Minibinder variants against 5-hydroxyisourate hydrolase

The target was a bacterial 5-hydroxyisourate hydrolase.

Target sequence: MSAGISVGAGLSTHVLDTARGRPAAGISIQLHAVEEGGQRRLLNTAMTNQDGRTDAPLIERGTLTIGTYELTFHVAAYFEGLAGVSQPPFLDVVALRFTVADTAAHYHVPLLVSPWSYSTYRGS

Starting binder sequence: GFPYLENFSVDGFTRAQLEREARRVLAELADPDARRFVRALLEQAIDLNANAKRAGPVQKAADEALIRFNFGEVRESLRRNQ

Co-folded model of the target and the binder:
């Protein structure tokens, strides 16, 4: 049932703007691997398209490795200029740290976000 | 309205029932941005529901709350776009 690029992906995301009721087009995303000791190694960068997805998977199917990862969503820049948002904004970046334990699985990690709140879950 | 939110439970609805209702809801929306938003919410809810059916009771209850949240956002979008 999942739409988009999930069939060919090891890791994907989908960003929805709950303040405006539309996909979050043009949000900047970074993906890091998290090493022992907490150091982060940049793996990928992306910008969401008009559907709130990335045009290519964040991690390709078959290249997913066991480990800890972190998705960083630059939400303050995305919501810049929206009426009613404080200066400085409550949410600057949203960081989602998660663990991959099954390299054969697909990890879908969406973000539902407004200037004041967010939620995520593990999809497939 | 959006009738299946009132009595939703993970085990109480089949994938086919949820997909049928999703198609009905999407047909009510003319605005392309609202339709994309609602489609994504419904697809996410249906995917999460499929996983939750196989989950133990604690995960199932937690996932049910997320599905209900998505359905709430759908209900609000329908209200905004009447």
């Amino acid at each position: 049932m999942s739409a988009g690029i999930s069939v060919g992906a090891g890791l994907s995301t989908h960003v929805l703007d709950t303040a405006r009721g539309r996909p979050a087009a043009g949000i900047s995303i970074q993906l890091h691997a998290v090493e022992e000791g907490g150091q982060r190694r940049l793996l990928n960068t992306a910008m969401t398209n008009q559907d709130g997805r990335t045009d290519a998977p964040l991690i390709e199917r078959g290249t997913l490795t066991i480990g800890t990862y972190e998705l960083t969503f630059h939400v303050a820049a995305y919501f810049e200029g929206l009426a009613g948002v404080s200066q400085p904004p409550f949410l600057d970046v949203v960081a989602l740290r998660f663990t991959v334990a099954d390299t054969a699985a697909h990890y879908h990690v969406p973000l539902l976000v407004s200037p004041w709140s967010y939620s995520t879950y593990r999809g497939s | 309205g959006f009738p299946y939110l009132e009595n939703f439970s993970v085990d109480g609805f089949t994938r086919a029932q949820l997909e049928r209702e999703a198609r009905r809801v999407l047909a009510e929306l003319a605005d392309p941005d609202a339709r994309r938003f609602v489609r994504a919410l419904l697809e996410q809810a249906i995917d999460l529901n499929a996983n939750a059916k196989r989950a133990g009771p604690v995960q199932k209850a937690a996932d049910e709350a997320l599905i209900r949240f998505n359905f709430g956002e759908v209900r609000e979008s329908l209200r905004r776009n009447q």

All structures were computer models, and every effect on binding was predicted from them rather than measured.

1. D to P at position 47 of the starting binder, the initial template, caused a large decrease in predicted affinity. On helix 2, D47 had hydrogen bonded to target S124, including its backbone, whereas the variant could not be placed reliably. Proline lacks the backbone NH that a helix needs, so distortion of helix 2 was a likely cause.

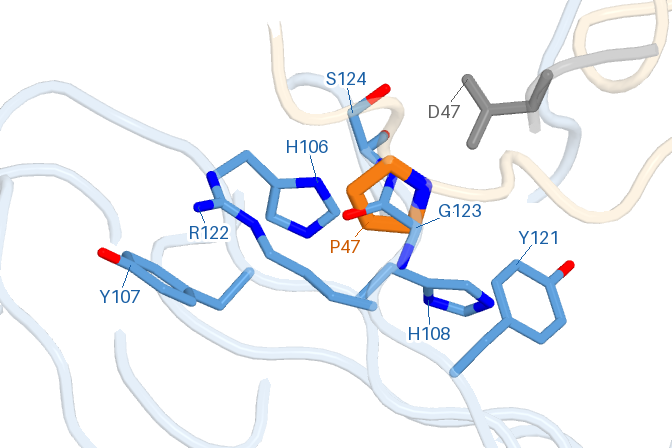
D to P at position 47, overlaid on the template's pose, with the old side chain in gray, the new one in orange and target residues, including H108, Y121 and S124, in blue. Each close-up shows one of several predicted models, with close polar atoms joined by dashes; a bond that most other predictions lack is treated as absent in the text.

2. With R to M at position 36, the binder was predicted to bind worse. R36, on helix 2, had formed a salt bridge with target D51. The variant's position on the target was uncertain, but an uncharged methionine cannot form that ion pair, which probably accounted for the loss.

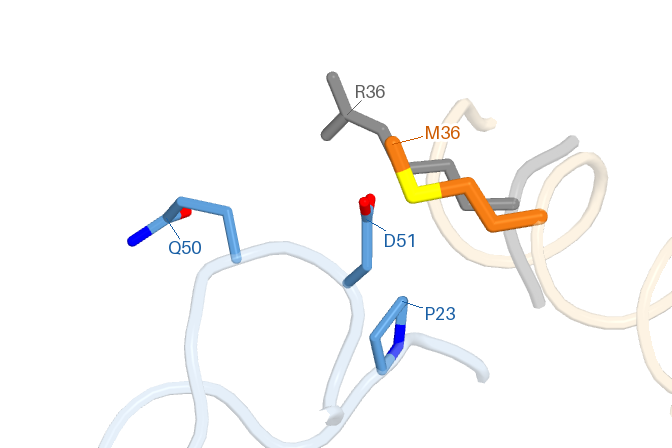
R to M at position 36, overlaid on the template's pose beside target P23, Q50 and D51.

3. L to V at position 66 decreased predicted affinity. L66, on helix 3, had rested against target Y121, and no dependable binding mode emerged for the variant. Valine is shorter than leucine and less suited to helices, but without new contacts to compare, the cause remained unclear.

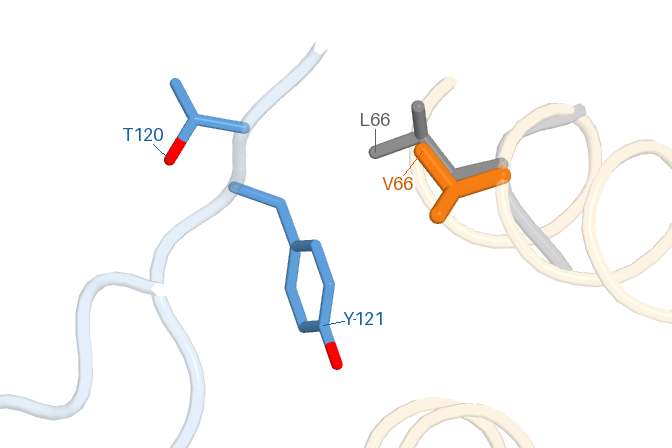
L to V at position 66, overlaid on the template's pose near target T120 and Y121.

4. Q to D at position 44 greatly increased predicted affinity. Q44, on helix 2, had simply lain against target Y121. Aspartate kept that contact and added hydrogen bonds to target H14, H108 and Y121, suggesting that a short carboxylate suited this cluster of polar side chains. Binder N70 also gained a hydrogen bond to target Y121, and binder R36 now packed against target D51. This variant became the template.

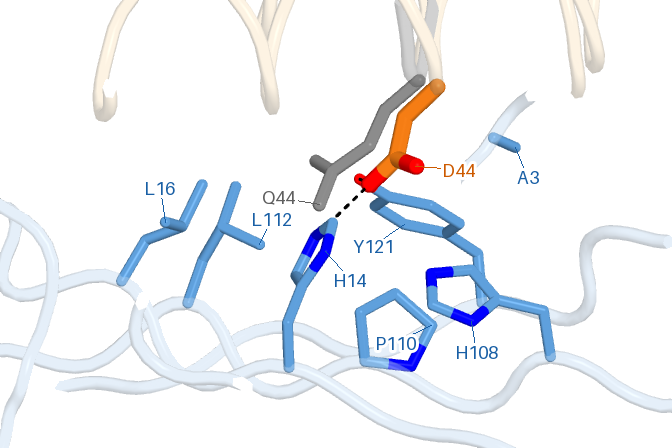
Q to D at position 44, among target residues including H14, H108 and Y121.

5. The variant with N to R at position 51 was predicted to bind better. In the template, N51 on helix 2 had only grazed target S124, while arginine hydrogen bonded to the backbone of target R122 and G123. Its longer reach apparently outweighed both the nearby positive charge of R122 and the loss of binder D47's hydrogen bonds to S124. Binder F69 also gained contact with target Y121. The mutation was carried forward.

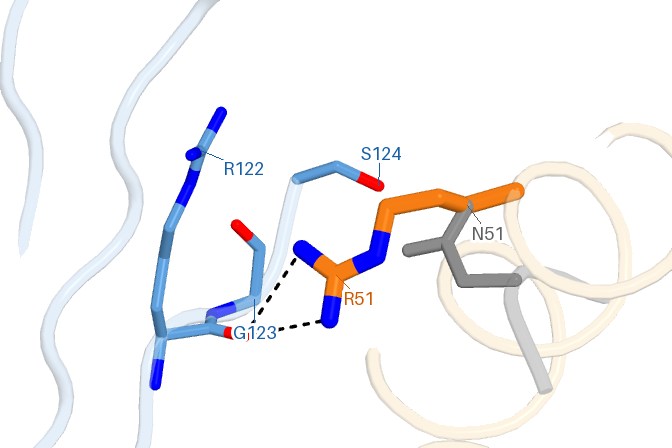
N to R at position 51, with target R122, G123 and S124.

6. Q to E at position 59 left predicted affinity about the same. Neither side chain at this helix 3 position made a lasting contact with the target, so the added charge presumably had little to act on. The template kept Q59.

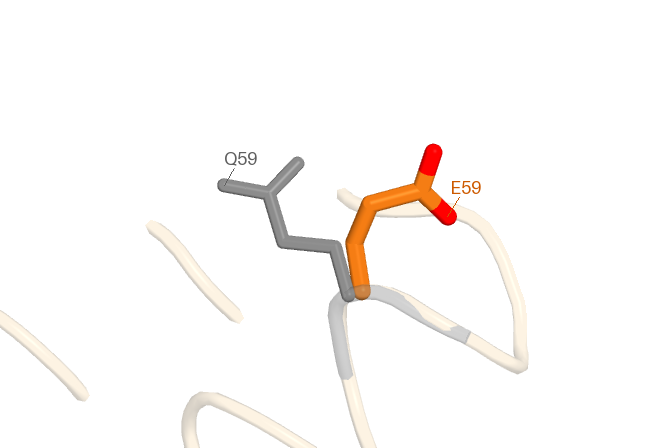
Q to E at position 59, with no target residue near enough to show.

7. F to N at position 37 sharply decreased predicted affinity. F37, on helix 2, had packed against target L16, T18, G21 and R22. The variant sat differently on the target, with N37 against target G123 and S124 and hydrogen bonded to the latter. A small polar amide probably could not replace the broad nonpolar ring that had anchored the original arrangement.

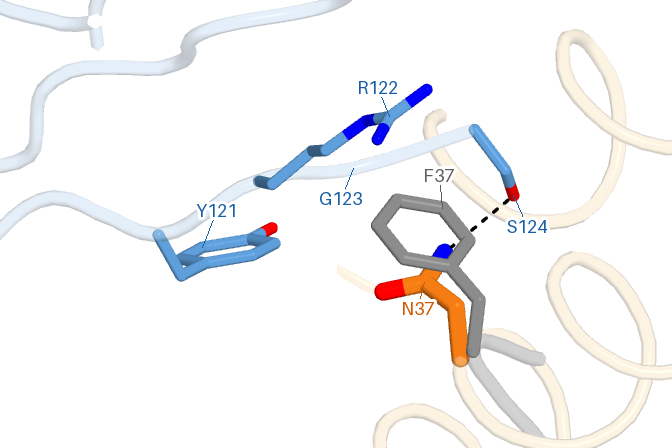
F to N at position 37, with the template overlaid on the variant's pose near target Y121 through S124.

8. A variant combining F to D at position 37, E to D at position 43 and F to N at position 69 was predicted to bind far worse. On helix 2, F37 had covered the patch around target L16, and E43 had formed a salt bridge with target R53. On helix 3, F69 had contacted target L112, S119 and Y121. No reliable complex was obtained. Losing the F37 ring was a plausible contributor, given variant 7, but the three effects could not be separated.

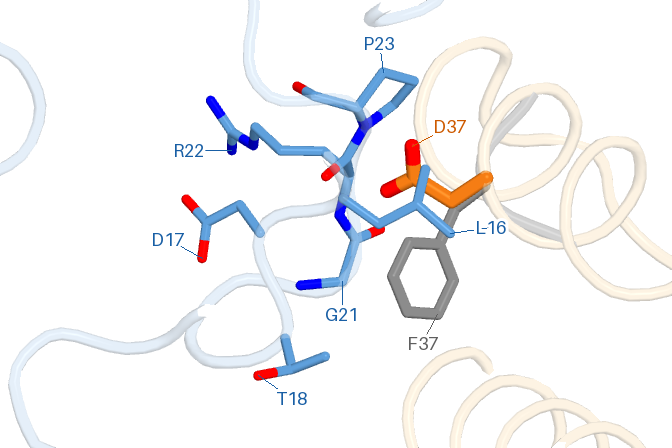
F to D at position 37, overlaid on the template's pose near target L16, T18, G21 and R22.

9. With F to H at position 37, predicted affinity decreased steeply. The phenylalanine's packing against target L16, T18, G21 and R22 gave way to an uncertain placement of the binder. Histidine is aromatic but smaller and more polar, which suggested that this patch needed hydrophobic surface as well as a ring shape.

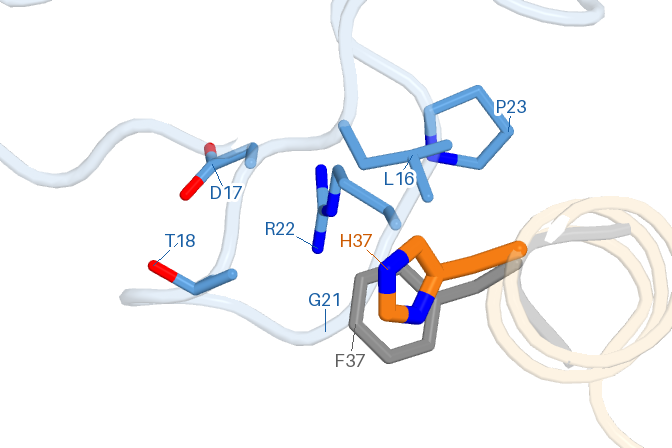
F to H at position 37, overlaid on the template's pose beside target L16, T18, G21 and R22.

10. A to M at position 22 made little difference to predicted affinity. This binder position lay on helix 1, where neither residue touched the target consistently, so the extra nonpolar surface apparently went unused in binding. The mutation was not kept.

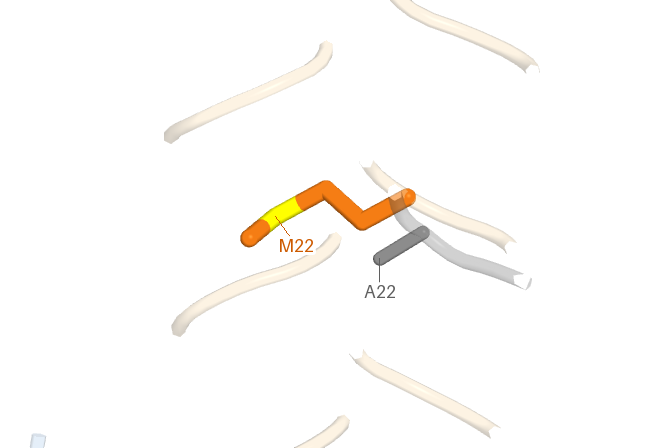
A to M at position 22 of the binder, with no target residue within drawing range.

11. L to V at position 66, this time on the template carrying D44 and R51, left predicted affinity essentially unchanged. Like leucine, valine packed against target Y121. Binder N70 gained packing against that tyrosine, while binder F69 lost it. The contrast with variant 3 suggested that the hydrogen bonds gained since then made a shorter side chain easier to tolerate. The template retained L66.

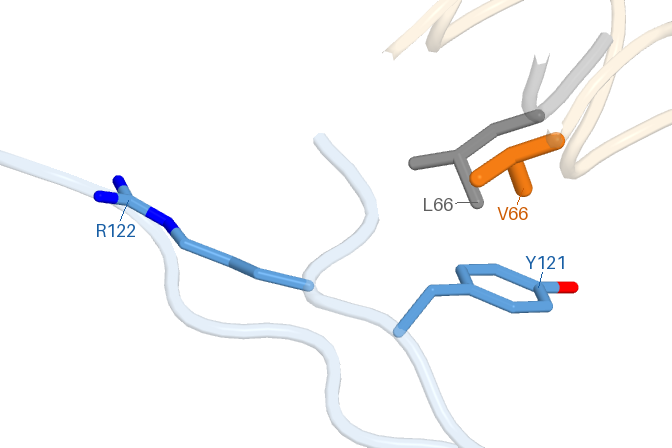
L to V at position 66, next to target Y121 and R122.

12. Together, R to T at position 36, D to L at position 44 and R to K at position 51 greatly decreased predicted affinity. All three lay on helix 2. R36 had engaged target P23, Q50 and D51, D44 had hydrogen bonded to target H14, H108 and Y121, and R51 had reached the backbone of target R122 and G123. The variant had no well-defined placement. Threonine cannot form a salt bridge and leucine's side chain cannot hydrogen bond, so lost polar contacts were a likely cause, although no single mutation could be blamed.

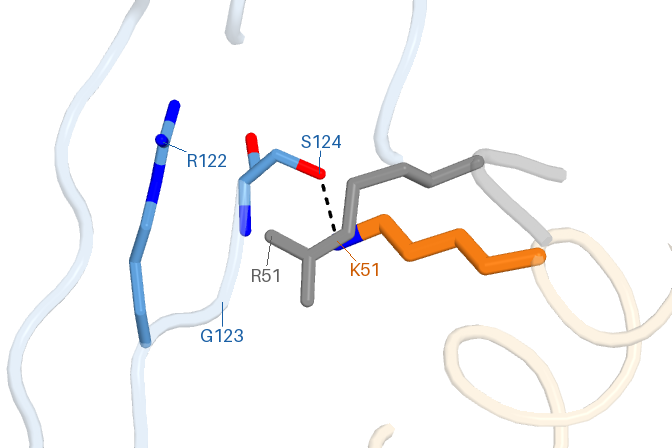
R to K at position 51, beside target R122, G123 and S124.

13. With L to F at position 41, the binder was predicted to bind much worse. L41, on helix 2, had touched target L16, and phenylalanine touched both L16 and target L112. These contacts did not explain the decrease, though the larger, stiffer ring may have fitted poorly in the available space.

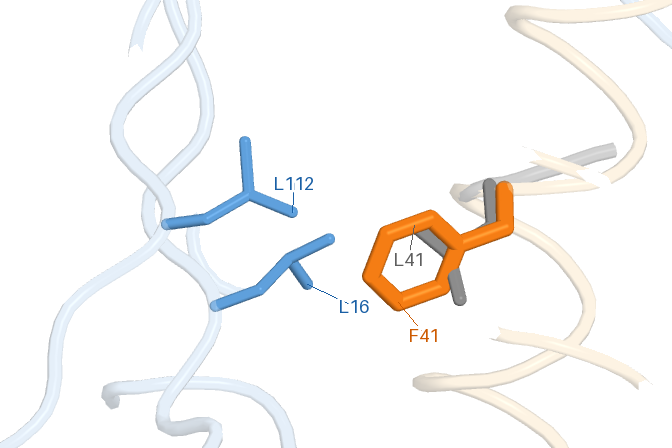
L to F at position 41, with target L16 and L112.

14. The combination of L to T at position 66, F to Q at position 69 and E to L at position 73 increased predicted affinity. All three lay on helix 3. T66 preserved the contact with target Y121. Q69 only brushed target L112 and S119, where F69 had packed against both and against Y121. L73 settled against target T18, whereas E73 had scarcely reached T18 or L112. The new nonpolar contact may have helped, but no variant isolated any of these mutations. All three entered the template.

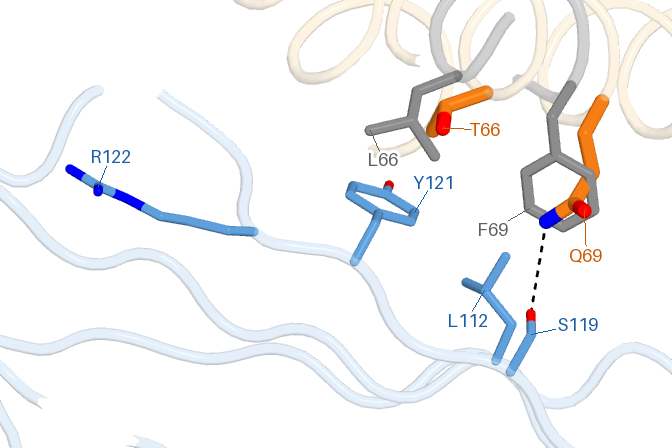
F to Q at position 69 and L to T at position 66, with target L112, S119, Y121 and R122.

15. N to Y at position 70 decreased predicted affinity. N70, on helix 3, had hydrogen bonded to target Y121, while the new tyrosine packed against target L112 and Y121. Binder D44 lost both its hydrogen bond and its packing with Y121, and binder L48 lost contact with target G123. The bulky ring seemed to disturb more than it added.

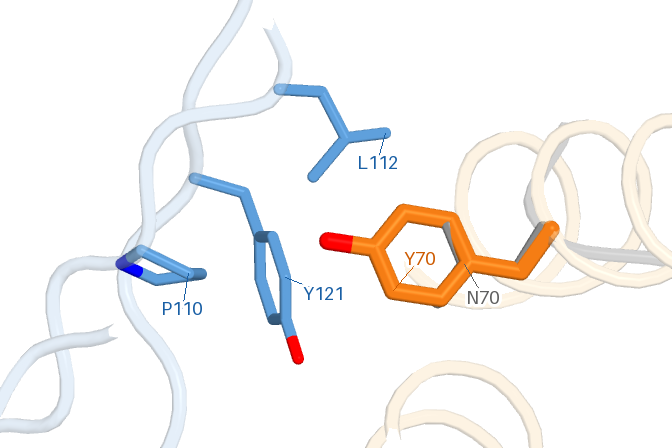
N to Y at position 70, near target P110, L112 and Y121.

16. The variant with N to L at position 70 was predicted to bind about as well as the template. Leucine exchanged the hydrogen bond to target Y121 for packing against the same residue. That bond therefore appeared replaceable, which pointed to bulk as the problem in variant 15. The template kept N70.

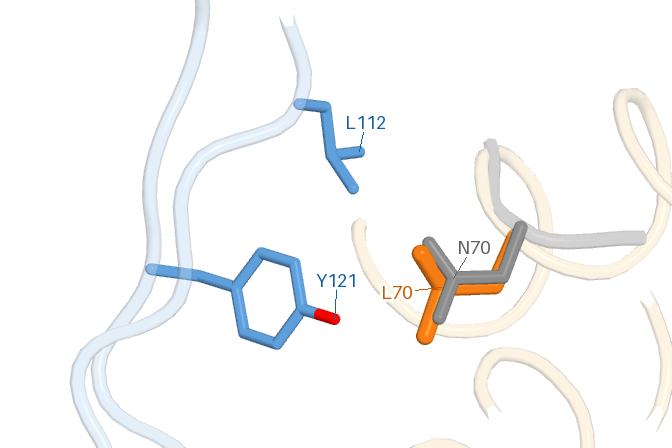
N to L at position 70, beside target L112 and Y121.

17. After R to Q at position 51, predicted affinity stayed about level. Glutamine kept the hydrogen bond to the backbone of target R122, but not the bond to target G123 or the packing against target S124. Binder L48 also lost its contact with G123. Removing the charge repulsion with R122 may have offset these losses. R51 stayed in the template.

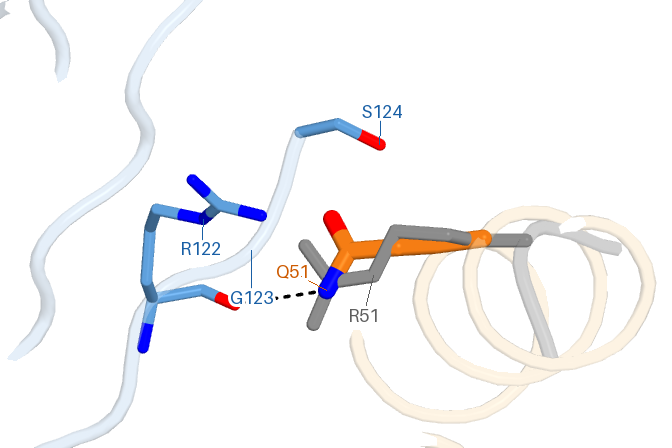
R to Q at position 51, with target R122, G123 and S124.

18. G to R at position 12 had no appreciable effect on predicted affinity. Neither residue at this binder loop position made a persistent contact with the target, which probably explained why so different a side chain mattered so little. The mutation was not carried forward.

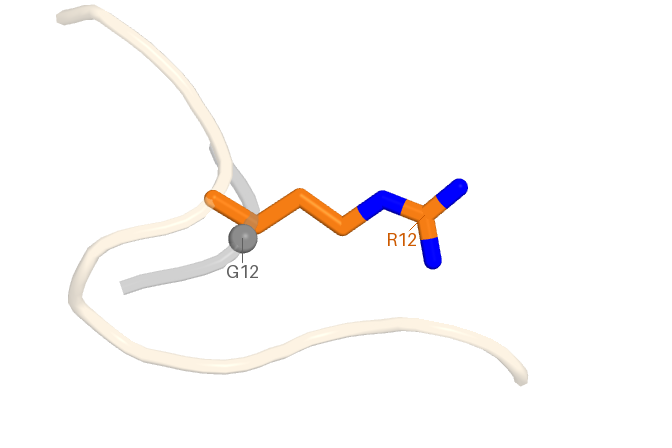
G to R at position 12, with no target residue close enough to appear.

The best design overall was variant 14, which was predicted to bind far better than the starting binder. It carried Q to D at position 44, N to R at position 51, L to T at position 66, F to Q at position 69 and E to L at position 73, and its interface was modelled with confidence.

Final binder sequence: GFPYLENFSVDGFTRAQLEREARRVLAELADPDARRFVRALLEDAIDLNARAKRAGPVQKAADEATIRQNFGLVRESLRRNQ

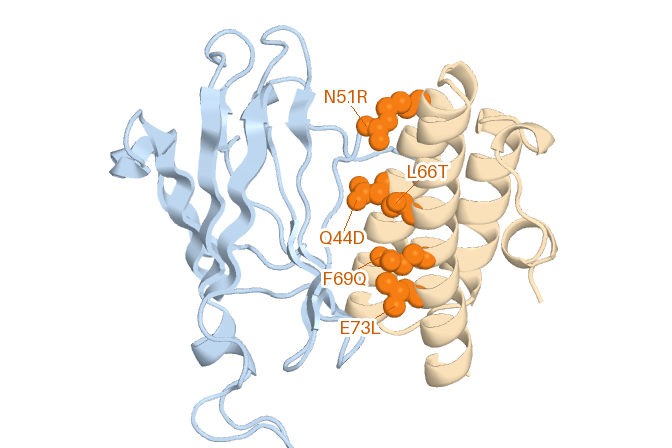
The whole final complex, with the target in pale blue, the binder in pale orange and the side chains that differ from the start as orange spheres.

The predictions favored a binder whose helix 2 carried most of the interface. Its nonpolar part called for phenylalanine at position 37 against target L16, T18, G21 and R22, with binder A40 and L41 also meeting L16. Its polar part called for a short carboxylate at position 44, facing target H14, H108 and Y121, and a long hydrogen bond donor at position 51, either arginine or glutamine, to reach the backbone of target R122. Arginine was favored at position 36 opposite target D51, and binder E43 formed another salt bridge with target R53, although it was never mutated alone.

On helix 3, the predictions favored T66, Q69 and L73 as a set, with T66 against target Y121 and L73 against target T18. Position 70 accepted a medium-sized side chain, asparagine or leucine, beside Y121. Binder R80 also reached target A19 and R20, but its contribution was not tested.

The predictions disfavored proline at position 47, polar replacements for F37, methionine in place of the charged R36, and bulky aromatic rings at positions 41 and 70. The mutations away from the interface, at positions 12, 22 and 59, brought no predicted gain.